The binder covers a patch of archaeal ribonuclease P protein component 1 built from strands and loops, where hydrophobic side chains and glycines lie among several acidic residues. It is a helical minibinder of 94 residues, and it meets this surface mainly through its third and fourth helices.

Target sequence: MNLRKHELIGLSVVVSGATDPSLVGLLGVVTDETRNTITVETPKGEKRVAKHGASFTFDVQGGVRVAGDDLLFRPEDRIKKAR

Starting binder sequence: SALERLLERVTEEIVRRMAAEFGLSEENSEALREALRRAFREAEREFGGSIFSLLAAAARAVAQALAERAGIELSHEQSRRTTKMIIAVYRELQ

Structure prediction before any mutation:
């Protein structure tokens, strides 16, 4: 599955890597996405996570790990750039 | 079980809010209810009932049911609001 071409809102996600180590292991549901960030609703509240320098594992097809740098831009913009 | 009772309450409230927002017919509201029940059963079986997997399954089921049964494609903003609503309903009812 190529998540670069799909809507991320409503997916379960784990931050599997980040330059800020305190973000690694953050788990929740994607509630928003901007060009440069993914917003995750966690037990402790909403957390905005930068895509650059991060990796995410989404709960689709048993887990799909994607580099945040491959998810830059929102879905409609990514489709144009991803071809 | 307590989780099953909670998920049924969550389902009913999601259906109520979606029917009000999108003017769903009784038939489409019932289809949505059944889609949510199925999604929760499948997510519980497949993922062990993690609350985040259950809430994500509900969000996907709503979007799919609206598209397939009511012909409604959620915009980005509608998807954001719907997902946040599902999470809020769970938190209010737990």
């Amino acid at each position: 599955m190529n998540l670069r071409k799909h809507e991320l809102i409503g997916l379960s996600v784990v931050v599997s890597g980040a330059t800020d180590p305190s973000l690694v292991g953050l788990l929740g549901v994607v509630t928003d996405e901007t060009r440069n960030t993914i917003t995750v609703e966690t037990p402790k509240g909403e957390k905005r996570v930068a895509k650059h320098g991060a990796s995410f594992t989404f709960d689709v097809q048993g887990g799909v790990r994607v580099a945040g740098d491959d998810l830059l831009f929102r879905p409609e913009d990514r489709i144009k750039k991803a071809r | 079980s307590a989780l099953e009772r909670l998920l049924e309450r969550v389902t009913e409230e999601i259906v109520r809010r979606m029917a009000a927002e999108f003017g769903l017919s009784e038939e489409n509201s019932e289809a949505l209810r059944e889609a949510l029940r199925r999604a929760f059963r499948e997510a519980e079986r497949e993922f062990g009932g993690s609350i985040f997997s259950l809430l994500a399954a509900a969000a996907r089921a709503v979007a799919q049911a609206l598209a397939e049964r009511a012909g409604i494609e959620l915009s980005h903003e509608q998807s954001r609001r719907t997902t946040k609503m599902i999470i809020a309903v769970y938190r209010e009812l737990q």

Every structure and change in binding described here is predicted, not measured. Each design makes one or two substitutions in the parent sequence, meaning the best binder so far, and is compared with that parent.

## Design 1: position 52

The Phe52 to Tyr variant is predicted to be about as good a binder as the parent sequence. Phe52, in helix 3, rests against target Leu27, Gly28, Val29 and Pro43. Tyrosine preserves the aromatic ring and these contacts and also reaches target Thr42, without evident benefit. Phenylalanine stays.

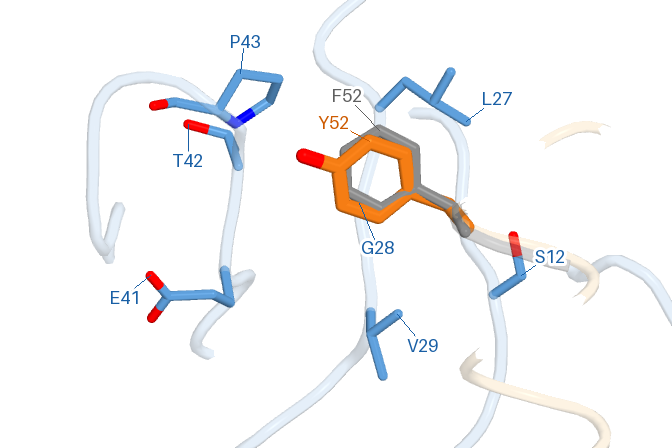
Phe52 to Tyr beside target Leu27, Val29 and Pro43, with the old side chain gray, the new one orange and target residues blue. Only one of the repeated predictions is pictured each time, with dashes for its possible hydrogen bonds; the text counts only contacts that most of the models share.

## Design 2: position 83

For Thr83 to Ser, the computed binding outlook is negative. Thr83, in helix 4, only grazes target Ile9, Gly10, Val29, Val30 and Thr31, and the serine variant cannot be placed reliably on the target. The threonine methyl group may fill a small space or help the helix pack, though such light contacts leave the cause uncertain.

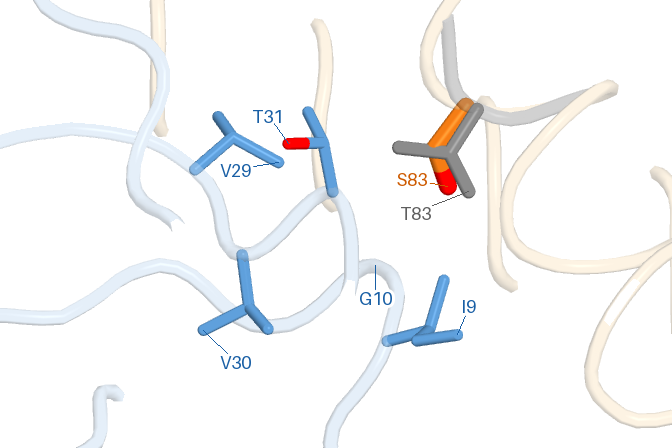
Thr83 to Ser, overlaid on the parent's pose, near target Ile9, Gly10 and Val29.

## Design 3: position 91

Introduce Arg91 to Met and the result is a predicted decline in binding. From helix 4, Arg91 forms a salt bridge with target Glu41 and a hydrogen bond to the backbone of target Thr42. The variant has no dependable bound model, but a methionine side chain can make neither interaction, which probably explains the loss.

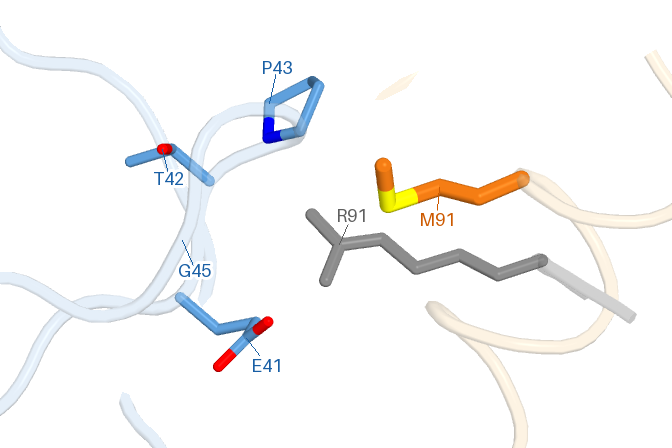
Arg91 to Met beside target Glu41, Thr42 and Pro43.

## Design 4: positions 52 and 87

Combining Phe52 to Leu with Ile87 to Tyr weakens modelled binding. Ile87, in helix 4, lies against target Val29 and Glu41, sharing the valine with binder Phe52. How the variant docks is unclear. Leucine gives up a broad ring and tyrosine may crowd the isoleucine's site, so either could be responsible.

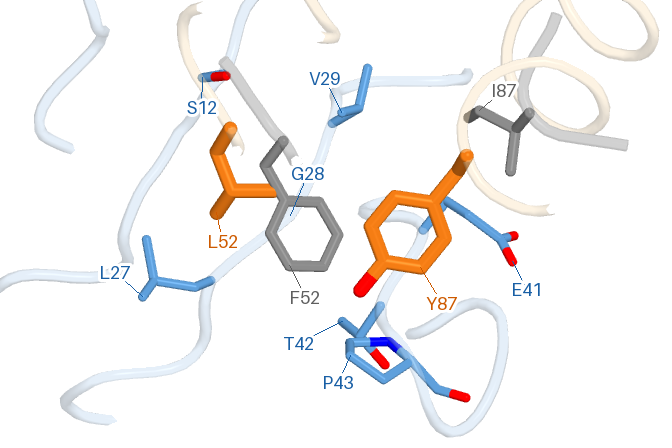
Phe52 to Leu and Ile87 to Tyr around target Val29, Glu41 and Pro43.

## Design 5: positions 56 and 76

The sequence containing Ala56 to Gly and His76 to Lys is expected to bind more loosely. Ala56, in helix 3, touches target Leu11 and Ser12, while His76, in helix 4, leans on target Ile9 and hydrogen-bonds to target Asp32. No trustworthy complex emerges for the variant. Exchanging a compact ring for a flexible chain may be costly, but the two effects are not separated.

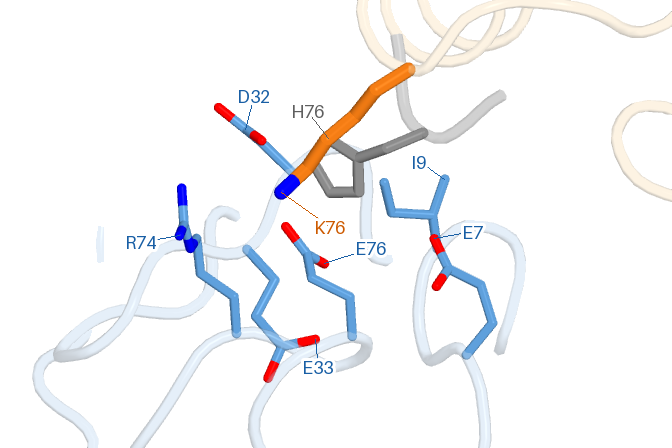
His76 to Lys near target Glu7, Ile9 and Asp32.

## Design 6: positions 56 and 91

With Ala56 to Val and Arg91 to Met, the variant is a worse predicted binder than the parent sequence. Its placement is uncertain. Methionine again removes the charge that pairs with target Glu41, and is already unfavorable alone, so little can be learned about the fit of valine against target Leu11 and Ser12.

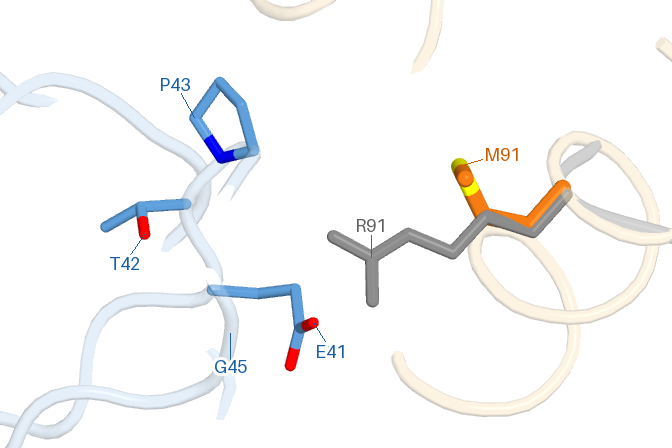
Arg91 to Met, overlaid on the parent's pose, near target Glu41 and Thr42.

## Design 7: positions 56 and 60

For Ala56 to Gly with Arg60 to Met, the predicted binding outlook is positive. Arg60, in helix 3, only skims target Gly10, Leu11 and Asp59, whereas methionine settles against the hydrophobic target residues Leu11 and Val60. Gly56 makes less contact than alanine, yet binder Ala59 now meets target Gly10 and binder Phe47 reaches target Gly62.

Removing the methyl group may let the helix sit closer, although neither substitution can be credited alone. Both enter the parent sequence.

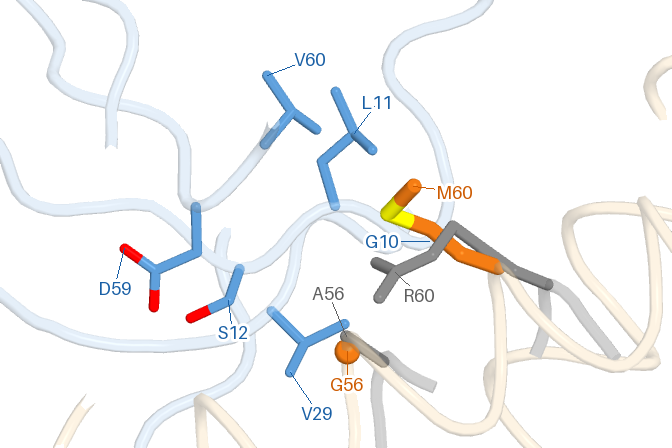
Ala56 to Gly and Arg60 to Met beside target Gly10, Leu11, Ser12 and Val60.

## Design 8: positions 18 and 76

Introduce Met18 to Ile and His76 to Tyr, and there is essentially no shift in computed binding. Position 18, in helix 1, has no lasting target contact with either side chain. His76 hydrogen-bonds to target Glu7 in the current parent, while tyrosine lies on target Ile9 and bonds to target Asp32 and the Glu33 backbone. One set of interactions seems to replace another, and neither substitution is kept.

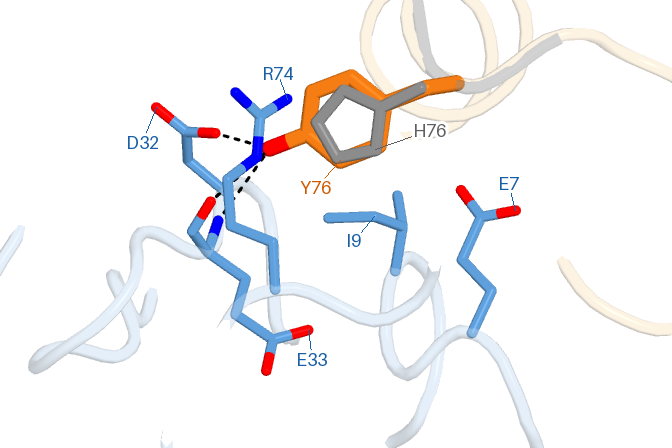
His76 to Tyr among target Glu7, Ile9, Asp32 and Glu33.

## Design 9: positions 87 and 91

Pairing Ile87 to Val with Arg91 to Lys greatly weakens predicted binding. Both substitutions are conservative, but both shorten side chains that meet target Glu41, and the variant finds no convincing position. Valine may cover target Val29 less fully, while lysine keeps the charge but may be unable to engage Glu41 and the neighboring Thr42 backbone together.

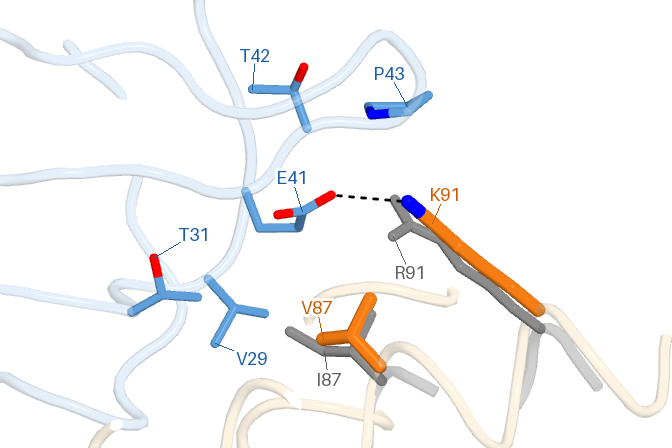
Ile87 to Val and Arg91 to Lys beside target Val29, Glu41 and Thr42.

## Design 10: positions 52 and 76

The sequence containing Phe52 to Tyr and His76 to Phe binds more loosely in the model. Tyr52 gains contact with target Glu41 and a hydrogen bond to the Thr42 backbone, but loses target Leu27 and the parent's backbone bond to target Ser12. Phe76 trades the bond to target Glu7 for contact with target Ile9 and Pro75, and binder Phe47 leaves target Gly62. The losses apparently outweigh the gains.

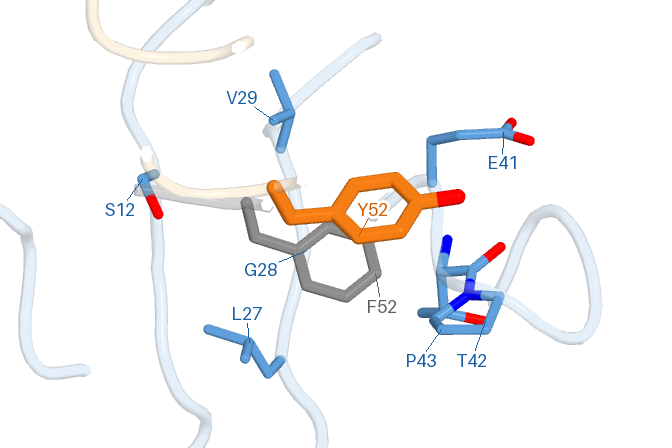
Phe52 to Tyr near target Ser12, Leu27, Glu41 and Thr42.

## Design 11: positions 52 and 59

The variant with Phe52 to Gly and Ala59 to Ile is predicted to be a far worse binder than the parent sequence. Glycine removes the ring that spans target Leu27 to Val29, Thr42 and Pro43, while isoleucine adds bulk where alanine already touches target Gly10. A cavity and a clash are both plausible, but no reliable structure distinguishes them.

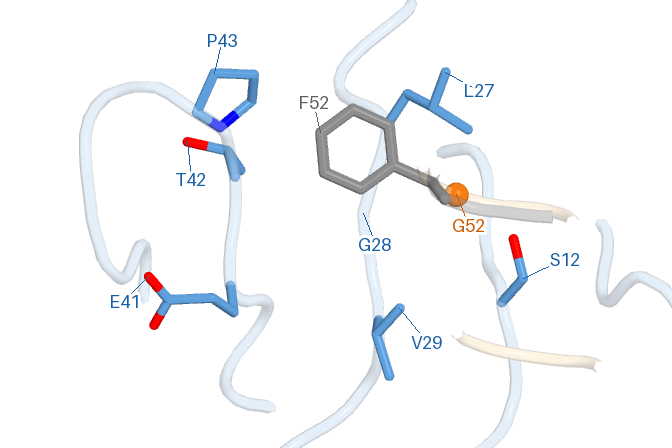
Phe52 to Gly, overlaid on the parent's pose, near target Gly28, Val29 and Pro43.

## Design 12: position 56

For Gly56 to Asn, the computed binding outlook is strongly negative. Gly56 just brushes target Gly10, Ser12 and Val29, which might suggest room to spare. Yet the asparagine variant has no well-defined bound arrangement. The likelier reading is that the helix passes too close to the target to admit this side chain.

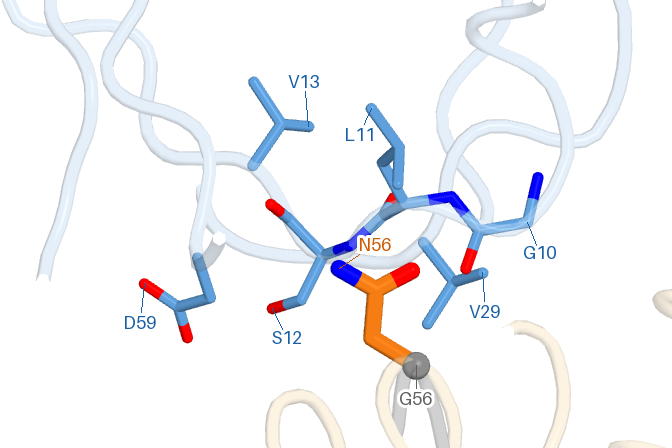
Gly56 to Asn, overlaid on the parent's pose, near target Gly10, Ser12 and Val29.

## Design 13: position 60

Introduce Met60 to Gln and predicted binding improves. Glutamine keeps the contact with target Leu11 and gives up the one with target Val60, so the contacts do not explain the gain. A neutral polar group of similar length may suit a partly exposed site better. Gln60 joins the parent sequence.

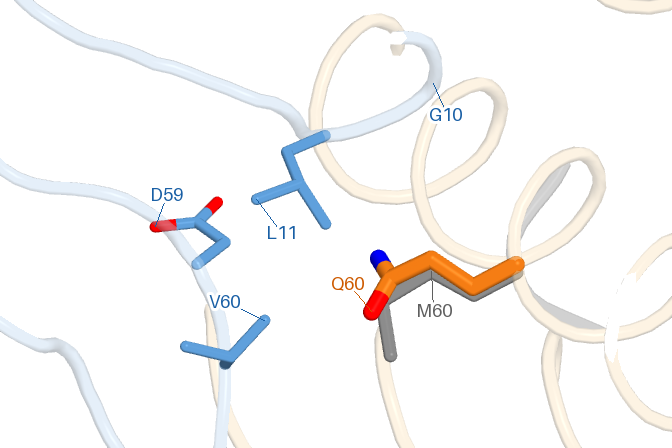
Met60 to Gln beside target Leu11, Asp59 and Val60.

## Design 14: positions 52 and 76

Together, Phe52 to Tyr and His76 to Gly sharply weaken modelled binding. In this parent His76 hydrogen-bonds to target Asp32. Glycine removes that side chain and may loosen helix 4, and the variant's docking is unresolved. Since Tyr52 alone is tolerated in the starting sequence, suspicion falls on Gly76, though the backgrounds differ.

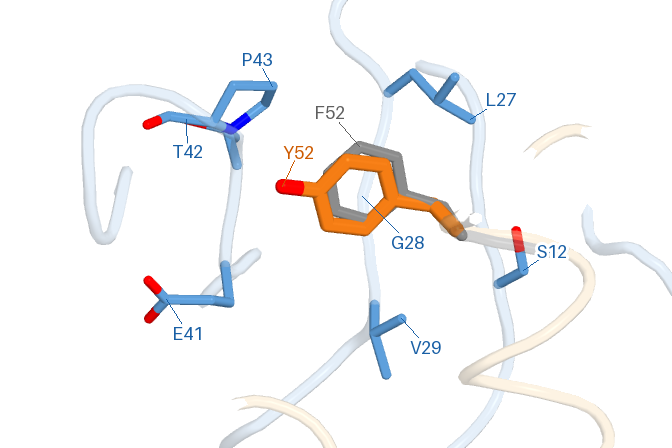
Phe52 to Tyr beside target Ser12, Val29 and Pro43.

## Design 15: positions 46 and 47

The sequence containing Glu46 to Leu and Phe47 to Asn is expected to bind about as tightly as its parent. In helix 2, Glu46 hydrogen-bonds to the backbone of target Gly62, and Phe47 rests on target Asp59 and Gly62. Leucine makes no persistent contact and asparagine only grazes that aspartate, suggesting that this edge contributes little. The parent is retained.

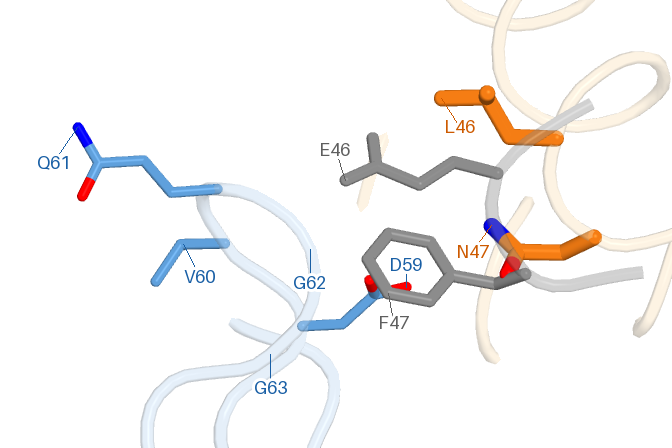
Glu46 to Leu and Phe47 to Asn near target Asp59 and Gly62.

## Design 16: position 53

The Ser53 to Asn variant is computed to be a worse binder than the parent sequence. Both side chains hydrogen-bond from helix 3 to target Asp59, but in the variant binder Glu46 lies near that same negative charge. Binder Phe47 also loses target Gly62, and binder Phe52 exchanges target Leu27 for Glu41. Charge repulsion with no compensating attraction may account for the decline.

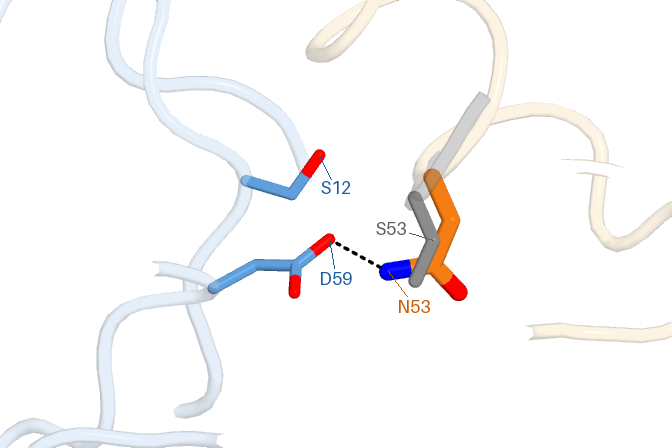
Ser53 to Asn beside target Ser12 and Asp59.

## Design 17: position 56

For Gly56 to Leu, the predicted binding outlook is very poor. The variant cannot be seated with any certainty over target Gly10, Ser12 and Val29. Because nonpolar leucine fares as polar asparagine does, size is a more likely obstacle than polarity.

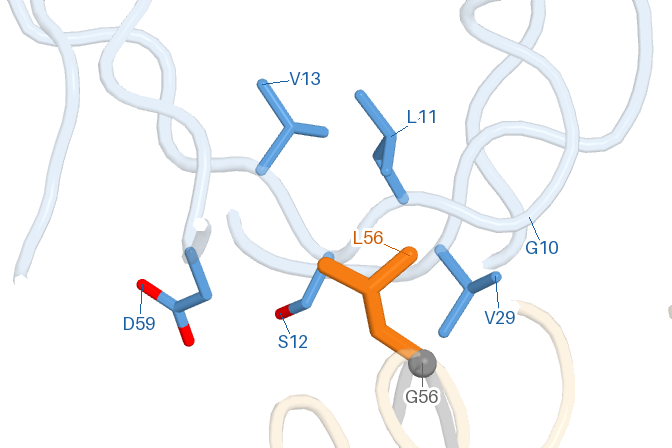
Gly56 to Leu, overlaid on the parent's pose, near target Gly10, Leu11 and Ser12.

## Design 18: positions 50 and 53

Introduce Ser50 to Gln and Ser53 to Arg, and the result is a large improvement in predicted binding. Arg53 replaces serine's hydrogen bond to target Asp59 with a salt bridge and lies against target Leu27. Both it and binder Gly56 gain backbone hydrogen bonds to target Ser12. Gln50, in a loop, lightly touches target Leu27, where serine has no regular contact.

Elsewhere, binder Phe52 shifts from target Leu27 to Glu41, binder His76 switches from target Asp32 to Glu7, and binder Phe47 loses target Gly62. The contacts point toward arginine's charge and reach, but it is not tested alone. Both substitutions are kept.

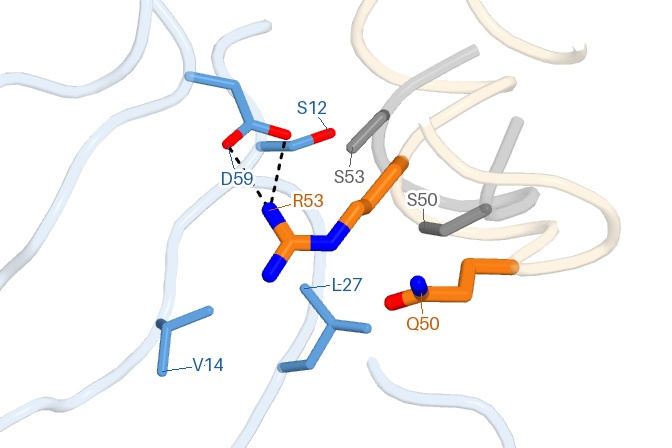
Ser50 to Gln and Ser53 to Arg near target Ser12, Val14, Leu27 and Asp59.

## What the target favors

The best sequence is design 18, which differs from the start by Ser50 to Gln, Ser53 to Arg, Ala56 to Gly and Arg60 to Gln, and is predicted to bind far better.

Final binder sequence: SALERLLERVTEEIVRRMAAEFGLSEENSEALREALRRAFREAEREFGGQIFRLLGAAAQAVAQALAERAGIELSHEQSRRTTKMIIAVYRELQ

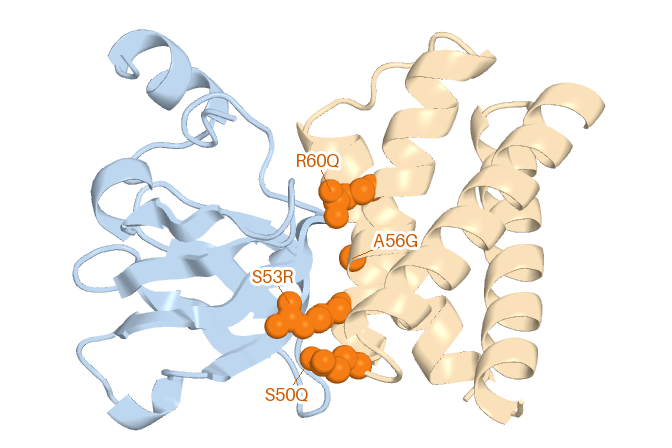
The whole final complex, with the target pale blue, the binder pale orange and side chains that differ from the start as orange spheres.

On binder helix 3, the predictions favor a close approach to the target, with backbone hydrogen bonds from positions 52, 53 and 56 to target Ser12. The preferred combination is an aromatic ring at 52 over target Gly28, Val29 and Pro43, arginine at 53 opposite target Asp59, glycine at 56 and alanine at 59. At 60, glutamine is preferred to methionine beside target Leu11.

On helix 4, they favor threonine at 83 by target Gly10, isoleucine at 87 against target Val29, and arginine at 91 to engage target Glu41 and the adjacent backbone. Position 76 appears to suit a ring that can hydrogen-bond, either histidine or tyrosine. Binder Ser79, Arg80 and Lys84 also line the interface, with Arg80 paired to target Asp32, but their preferences are untested.

The predictions argue against bulk at 56, serine at 83, asparagine at 53 and loss of arginine at 91. Paired substitutions also caution against removing the ring at 52 or 76, enlarging 59 or resizing 87. Positions 46 and 47, at the edge of the interface, appear more forgiving.